A helical surface made largely of alanine, threonine and aliphatic side chains, interrupted by acidic ones, poses an awkward problem. A binder must cover shallow nonpolar patches while either pairing with the nearby carboxylates or leaving them in water. The surface here belonged to a C2H2-type domain-containing protein from Penicillium, and the binder was an antibody Fv. All structures and outcomes below were computed, so every statement about binding is a prediction and none is a measurement.

Target sequence, possibly one domain of the protein: MVRYSQHSSYQWYTAQRSTNGLNLPALLAPDNRGYTPLYQGERFCRASNCGKDTLATSTNNLRKHYASKYPELILNAAEGRPITVEETTAIALYTALRDTYDARVAATVEAAALNKPAILHSPYRDEKAS

Starting antibody: VH: QVQLQESGPGLVAPSQSLSITCTVSGFLLSFHNVNWVRQPPGKGLEWLGMIKSGGSTAYNSALKSRLSISKDNSKSQVFLKMNSLHTDDTARYYCARDRKTDLLYWGQGTTVTVSS VL: DIVLTQSPASLSASVGETVTITCRASGNVDIHLAWYQQKQGKSPQLLVYYIHFLADGVPSRFSGSGSGTQYSLKINSLQPDDFGSYYCQHYDGVFTFGGGTKLEIK

Modelled complex:
């Protein structure tokens, strides 16, 4: 199994400059021990109305941000090697984020195409296929 | 509003060919894939095939020899053809627009009965 | 090709109960596992994609889980509107559906 950190969706996620256009999910409810779970490898804050919209330089620095700005949150431990479920869950998150972003970009292009006048019979048209 | 609507013959004799048209609105066929799925009465869903935004196709391997999917982007229509019908081909036939790995938008489906 | 085996094939449960439907794959499924609900006489509707994520408008009492070859759909606090059939689905260049699970509400 490919590790999440080597997955192309994660590489895409860490290449983003800001939360703009990312459909980040809300923080999960605390688990049965009172801990708020984070996904493996997170680098953007998911707290509501957070002013920090930039990529944290490390997962540890994101955790420091939560501790500073949201001291009521008790985060799960970031210990050890991810197990298979954690790897799969993380890959699914970053893939869903990329697909949602790509779909929104494509929808913008499609919306422009839907609104174009049907002027395919214009006397002057650049040869696109060449 | 994304919409898909199937139109088919209703009743077809065995050994004949089935033709169903999926008419779409609210999106461009040049931007999206369209899939065909059928459901025999009282049974589960069976994927038949798809036509991709660029015009290439993929088919259910068990049915590939009898299936042909085509489209006309300018008319917003996708066409399913199935040859050599058998009574086991009686089903409700759906077209659906995927989001690459799942099928989010479905038509109402059209029932086709293959009977003498 | 991947075969999806759902269990149980049918079940009955009362309003307010929690039910779990399972989907077993014949080989590893990466992340491309989805769940659909089909009410009597209606088209299928997407519930869950990428194992865990709810489609828009799906109540939070639905949840998906799993990894490798074992996947589950859980429905908490069952409502009368939840009866119907449920299908898992895999994608790997082609689409594959499980055989379905019929949920009847007492």
């Amino acid at each position: 199994m490919v590790r999440y950190s080597q997955h192309s969706s994660y590489q895409w996620y860490t290449a983003q400059r800001s939360t703009n256009g990312l459909n980040l999910p809300a923080l999960l409810a605390p688990d049965n021990r009172g801990y708020t779970p984070l996904y493996q490898g997170e680098r953007f804050c998911r707290a509501s109305n957070c002013g920090k919209d930039t990529l944290a330089t490390s997962t540890n620095n994101l955790r420091k941000h939560y501790a500073s700005k949201y001291p009521e949150l008790i985060l799960n431990a970031a210990e050890g090697r991810p197990i298979t479920v954690e790897e799969t869950t993380a890959i699914a998150l970053y893939t869903a984020l990329r697909d949602t972003y790509d779909a929104r970009v494509a929808a913008t292009v499609e919306a422009a195409a839907l609104n174009k006048p049907a002027i395919l019979h214009s006397p002057y048209r650049d040869e696109k296929a060449s | 509003q994304v919409q898909l609507q199937e139109s088919g013959p209703g009743l077809v004799a065995p050994s004949q060919s089935l033709s169903i048209t999926c008419t779409v609105s609210g999106f461009l066929l040049s931007f999206h894939n369209v899939n065909w799925v059928r459901q025999p009465p009282g049974k589960g869903l069976e994927w038949l095939g798809m036509i991709k935004s660029g015009g290439s196709t993929a088919y259910n391997s068990a049915l590939k020899s009898r299936l042909s999917i085509s489209k006309d982007n300018s008319k917003s229509q996708v066409f399913l053809k199935m040859n050599s019908l058998h009574t086991d081909d009686t089903a409700r036939y759906y077209c659906a627009r995927d989001r690459k790995t799942d099928l989010l938008y479905w038509g109402q489906g059209t029932t086709v009965t293959v009977s003498s | 090709d991947i075969v999806l085996t759902q269990s149980p094939a049918s079940l009955s449960a009362s309003v307010g109960e929690t039910v779990t439907i399972t989907c077993r794959a014949s080989g590893n499924v990466d992340i491309h596992l989805a769940w659909y609900q089909q009410k009597q006489g209606k088209s299928p509707q997407l519930l869950v994609y990428y194992i865990h994520f709810l489609a828009d408008g799906v109540p939070s009492r639905f949840s998906g889980s799993g990894s490798g070859t074992q996947y589950s759909l859980k429905i908490n606090s069952l409502q009368p509107d939840d009866f119907g059939s449920y299908y898992c689905q895999h994608y790997d260049g082609v689409f594959t559906f499980g055989g379905g699970t019929k949920l009847e509400i007492k």

Residues are numbered sequentially along each chain, without an antibody numbering scheme. At the start, heavy Leu28, Phe31 and His32 in CDR-H1 gathered around target Glu110. Light Ile31, Tyr50, His52, Phe53 and Ser67 lay along the target helix from Val85 to Asp99. Each mutant was made from, and compared with, the best design so far, called the parent sequence.

## Mutant 1: heavy Phe31Glu

The heavy Phe31Glu mutant was predicted to bind far more weakly than the parent sequence and was discarded. The phenyl ring had rested against target Val109, Glu110 and Ala113, whereas the mutant could not be placed reliably on the target. Glutamate probably gave up nonpolar contact while bringing a negative charge next to another.

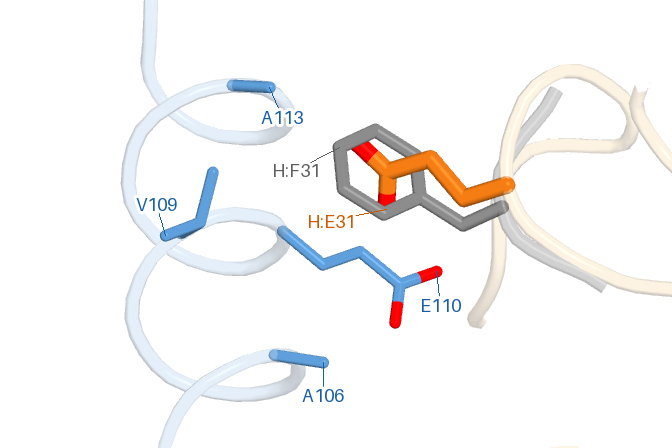
Heavy Phe31Glu laid onto the parent's pose, with the old side chain gray, the new one orange, and target Ala106, Val109, Glu110 and Ala113 blue. In every panel, a dashed line is a polar contact in that particular model; the description keeps to bonds found in a majority of the models.

## Mutant 2: heavy His32Arg

Modelled binding worsened with heavy His32Arg, and the parent sequence stayed. His32 had both leaned on target Glu110 and hydrogen-bonded to it. Arginine might seem a natural partner for glutamate, yet no dependable pose emerged. Its long, flexible side chain may have been unable to reproduce the fit of the compact imidazole.

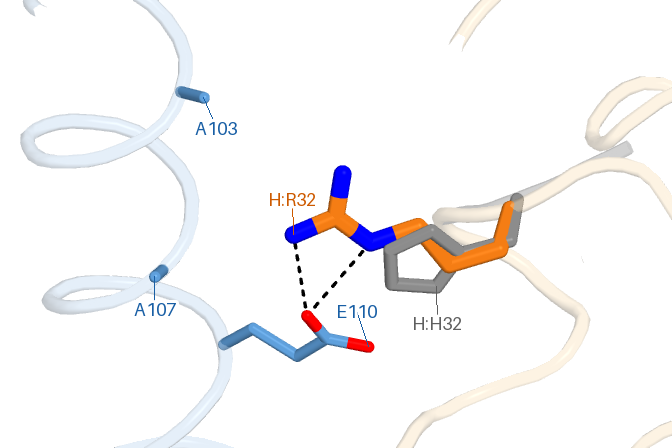
Heavy His32Arg with target Ala103, Ala107 and Glu110.

## Mutant 3: heavy Phe27Leu

Heavy Phe27Leu behaved in the computation as a severely compromised binder and was dropped. Phe27 had only grazed target Glu110, so its contacts did not explain why the mutant's placement became uncertain. The ring may have supported the shape of CDR-H1 and thereby positioned its neighbours.

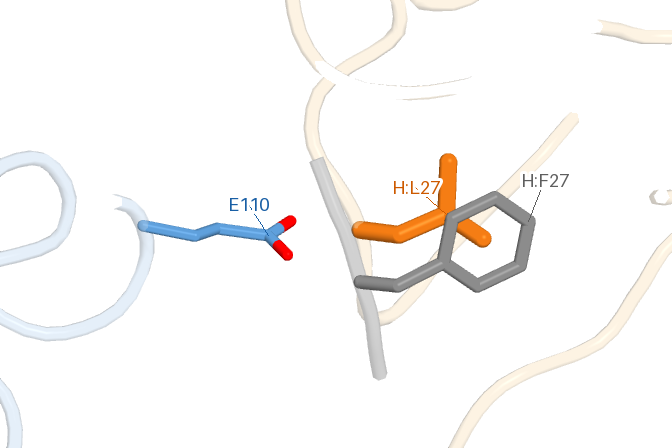
Heavy Phe27Leu beside target Glu110.

## Mutant 4: light Tyr50Leu

Light Tyr50Leu tightened the predicted hold on the target, and this mutant became the parent sequence. Tyr50, in CDR-L2, had covered target Thr95, Ala96 and Asp99 and hydrogen-bonded to the aspartate. Leucine kept Thr95 and Ala96 but let go of Asp99, while light Ser67 in the framework gained contact with target Thr88. A smaller aliphatic group perhaps let the light chain settle better against the helix. A hydrogen bond to an exposed carboxylate can be worth little, since water offers the same.

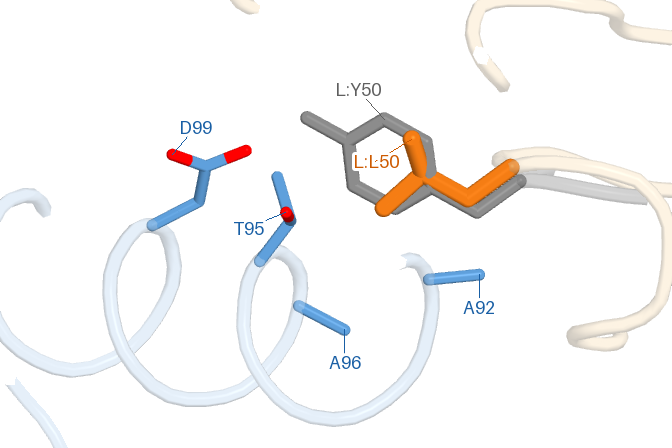
Light Tyr50Leu with target Ala92, Thr95, Ala96 and Asp99.

## Mutant 5: heavy Phe27Tyr and Phe31Leu

The mutant combining heavy Phe27Tyr and Phe31Leu was expected to bind much more weakly than the parent sequence and was set aside. No trustworthy pose replaced the one in which Phe27 brushed target Glu110 and Phe31 covered Val109, Glu110 and Ala113. The added hydroxyl could have disturbed the loop, or leucine could have covered the patch less well than a ring. The two effects could not be separated.

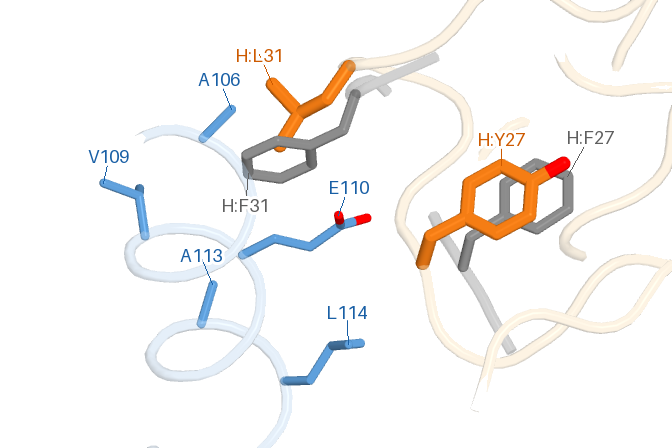
Heavy Phe27Tyr and Phe31Leu with target Val109, Glu110, Ala113 and Leu114.

## Mutant 6: heavy Gly26Ile and Phe31Tyr

Predicted binding declined with heavy Gly26Ile and Phe31Tyr, so neither was kept. Isoleucine, like the glycine before it, only skimmed target Leu114. Tyrosine retained target Val109 and Glu110 but lost Ala113, and the antibody shifted on the target. Either the extra hydroxyl or the loss of glycine's backbone freedom might have been responsible.

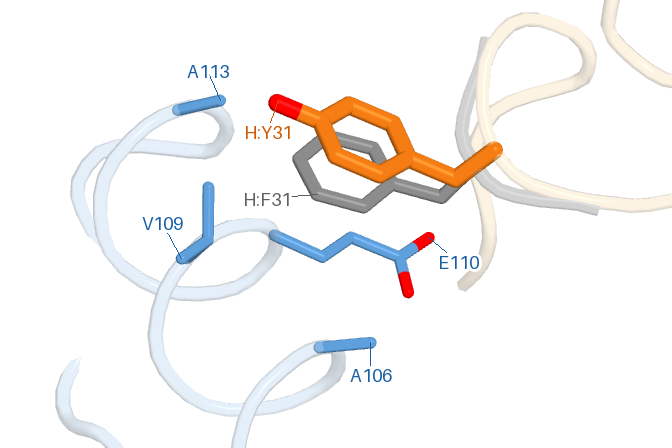
Heavy Phe31Tyr with target Ala106, Val109, Glu110 and Ala113.

## Mutant 7: light Val29Ile and Ile31Val

With light Val29Ile and Ile31Val, the antibody behaved as an improved binder in the model, and both mutations were carried forward. Position 29 made no lasting contact with the target in either form, and Val31 met target Ile91, Ala92 and Thr95 just as Ile31 had. The contacts therefore left the gain unexplained. Adding a methyl group at one position and removing one nearby may have adjusted how CDR-L1 sat.

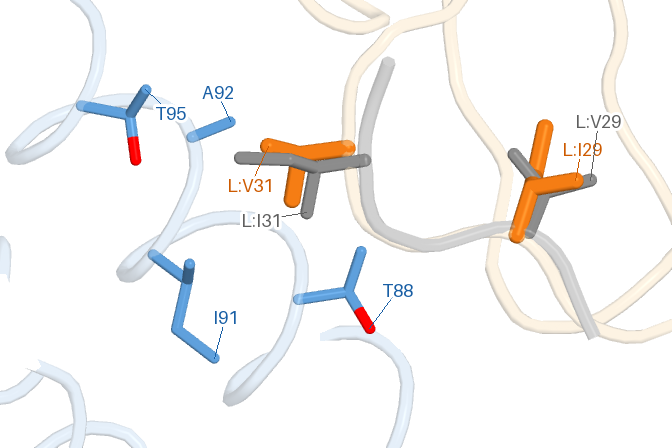
Light Val29Ile and Ile31Val with target Thr88, Ile91, Ala92 and Thr95.

## Mutant 8: light Asp30Leu and His52Leu

Light Asp30Leu and His52Leu together left the computed grip firmer, giving a new parent sequence. Asp30 had made only glancing contact with target His7, Thr88 and Ile91, whereas leucine nestled against Val2 and Ile91. His52 had by then been resting on target Tyr39 and Thr89, with a hydrogen bond to the Thr89 backbone, and its replacement merely brushed those residues and Ala92. Light Val31 also lost target Thr95.

Exchanging a carboxylate for a hydrocarbon beside two aliphatic residues plausibly outweighed these losses, although neither mutation was tested alone.

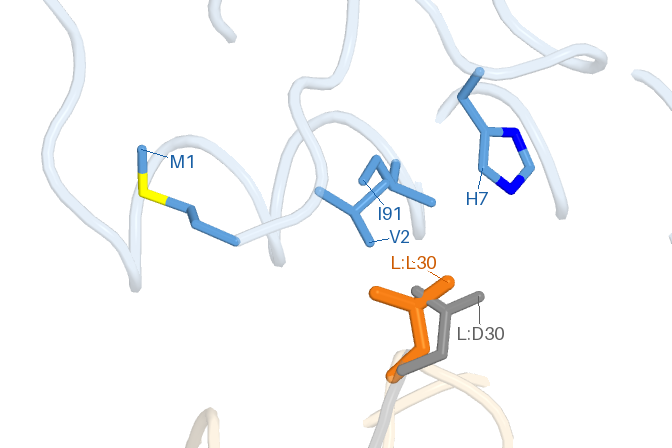
Light Asp30Leu with target Met1, Val2, His7 and Ile91.

## Mutant 9: heavy Asn33Val and Thr101Val

The heavy Asn33Val and Thr101Val mutant was predicted to bind less well than the parent sequence and was not retained. Neither position, in CDR-H1 and CDR-H3 respectively, engaged the target consistently before or after, although heavy Lys100 newly touched target Asp99. These contacts did not account for the decline. The original polar groups may have helped organize the loops.

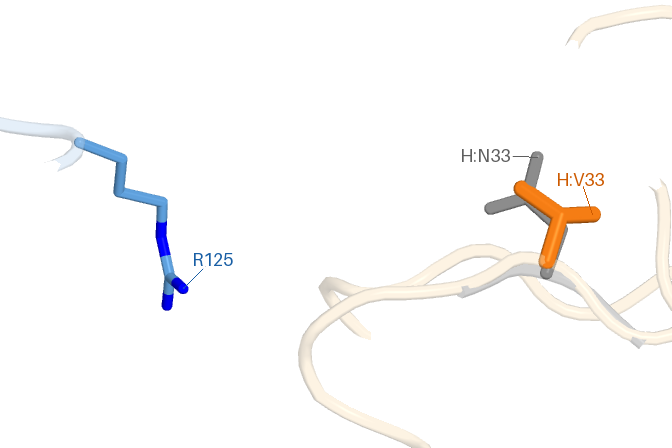
Heavy Asn33Val with target Arg125.

## Mutant 10: light Leu50Tyr

Computed binding fell sharply with light Leu50Tyr, so leucine stayed. The restored tyrosine kept target Thr95 and Ala96 and recovered its hydrogen bond to Asp99, but light Leu30 lost target Val2. The larger ring may have held the light chain in a way that cost packing elsewhere. Leucine had now been preferred over tyrosine in two different sequence backgrounds.

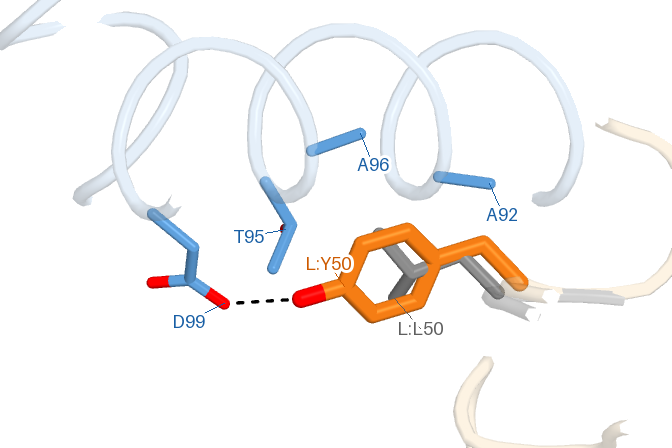
Light Leu50Tyr with target Ala92, Thr95, Ala96 and Asp99.

## Mutant 11: heavy Ser53Glu and light Leu52Ile

The mutant carrying heavy Ser53Glu and light Leu52Ile was modelled as a much poorer binder and was rejected. Ser53, in CDR-H2, had no regular target contact, and Leu52 had only skirted target Tyr39, Thr89 and Ala92. Such sparse contacts could not explain why the pose became unreliable. The added charge and the branching of isoleucine close to the backbone were both possible causes.

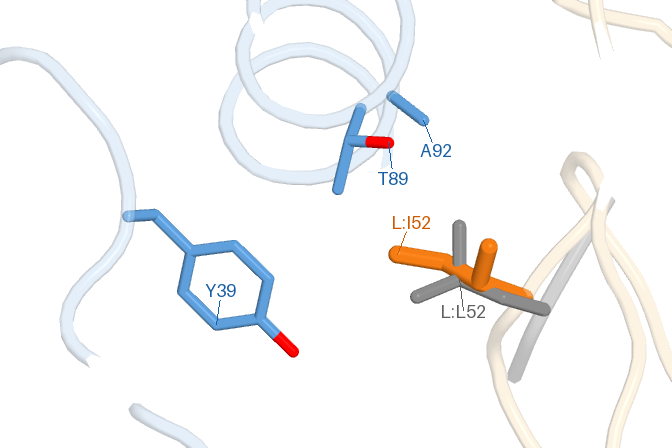
Light Leu52Ile with target Tyr39, Thr89 and Ala92.

## Mutant 12: heavy Phe27His and light Leu30Tyr

Heavy Phe27His with light Leu30Tyr greatly loosened the predicted hold, and the parent sequence stood. No convincing pose was found. Histidine put a polar ring where Phe27 had grazed target Glu110, and tyrosine may have been too bulky for leucine's place against target Val2 and Ile91. Either could have been enough.

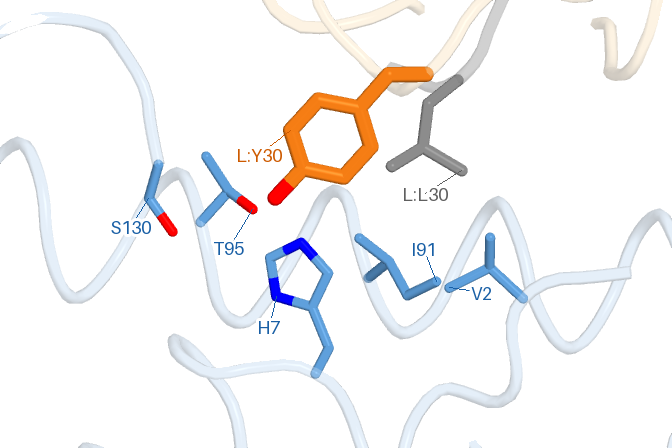
Light Leu30Tyr laid onto the parent's pose, with target Val2, His7, Ile91 and Thr95.

## Mutant 13: heavy Phe27Arg and Ser53Asp

The heavy Phe27Arg and Ser53Asp mutant was expected to bind far more weakly than the parent sequence and was discarded. Phe27 had lain at the edge of target Glu110 and Ser53 had made no stable contact, yet the mutant again lacked a reliable pose. Losing the phenyl ring fitted the idea that it supported CDR-H1, but an acid at heavy position 53 had also accompanied a large predicted loss before.

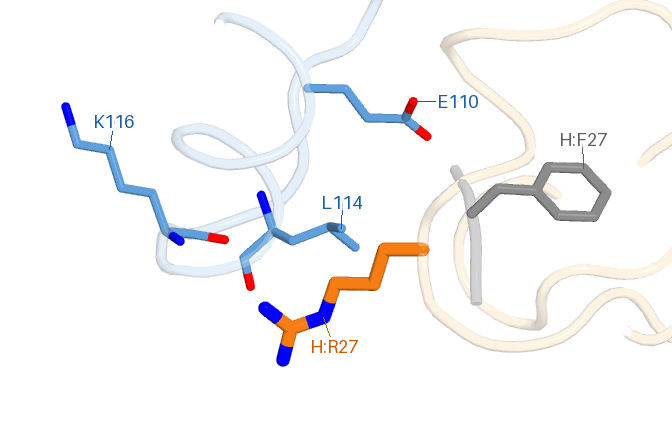
Heavy Phe27Arg laid onto the parent's pose, with target Glu110, Leu114 and Lys116.

## Mutant 14: heavy Lys100Arg and light Leu50Asn

Modelled binding deteriorated greatly with heavy Lys100Arg and light Leu50Asn, and neither was adopted. Arginine formed a salt bridge with target Asp99, where lysine had made no persistent contact. Asparagine, however, only brushed target Ala92, Thr95, Ala96 and Asp99, giving up leucine's close fit against Thr95 and Ala96. The pose moved, and light Ser67 lost target Val85. The salt bridge apparently could not make up for the lost packing, though its own effect was not isolated.

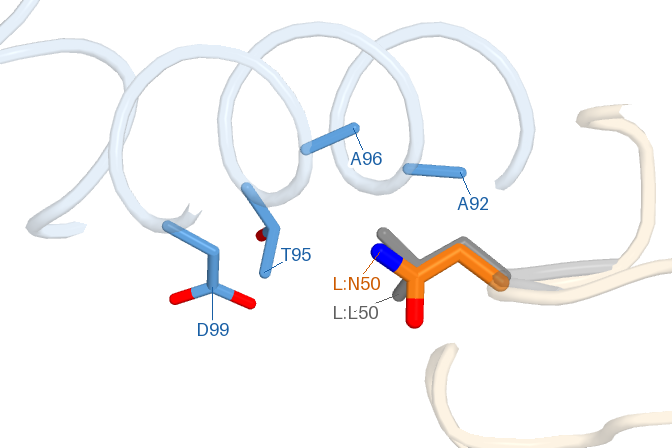
Light Leu50Asn with target Ala92, Thr95, Ala96 and Asp99.

## What the predictions favor

The best design was mutant 8, which had a confidently modelled interface and was predicted to bind far better than the starting antibody. It carried light Val29Ile, Asp30Leu, Ile31Val, Tyr50Leu and His52Leu, with the heavy chain unchanged.

Final sequence: VH: QVQLQESGPGLVAPSQSLSITCTVSGFLLSFHNVNWVRQPPGKGLEWLGMIKSGGSTAYNSALKSRLSISKDNSKSQVFLKMNSLHTDDTARYYCARDRKTDLLYWGQGTTVTVSS VL: DIVLTQSPASLSASVGETVTITCRASGNILVHLAWYQQKQGKSPQLLVYLILFLADGVPSRFSGSGSGTQYSLKINSLQPDDFGSYYCQHYDGVFTFGGGTKLEIK

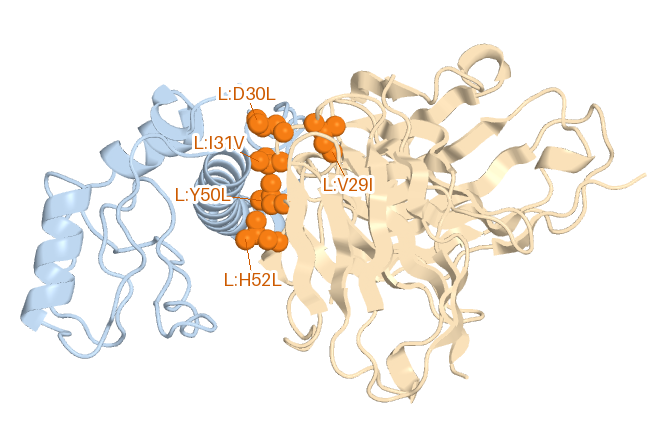
The final complex, with the target pale blue, the antibody pale orange and side chains that differ from the start as orange spheres.

On the light chain, the predictions favored moderate-sized aliphatic side chains: Leu30 against target Val2 and Ile91, Val31 against Ile91 and Ala92, and, with the clearest evidence, Leu50 against Thr95 and Ala96. Ile29 and Leu52 came along in paired mutations, their individual value unknown. Light Phe53 covered target Ala92, Leu93 and Ala96, and light Ser67 met Val85 and Thr88, but neither was varied.

On the heavy chain, the predictions favored preserving CDR-H1. That meant Phe31 over target Val109, Glu110 and Ala113, His32 hydrogen-bonded to Glu110, and Phe27 despite its marginal contact. The untested Leu28 touched target Glu110 and Leu114 and hydrogen-bonded to Glu110 through its backbone.

The predictions argued against an acid at heavy position 31, arginine at heavy 32 and, less certainly, acids at heavy 53. Above all, they favored close nonpolar contact along the helix over giving it up for a hydrogen bond or salt bridge to target Asp99.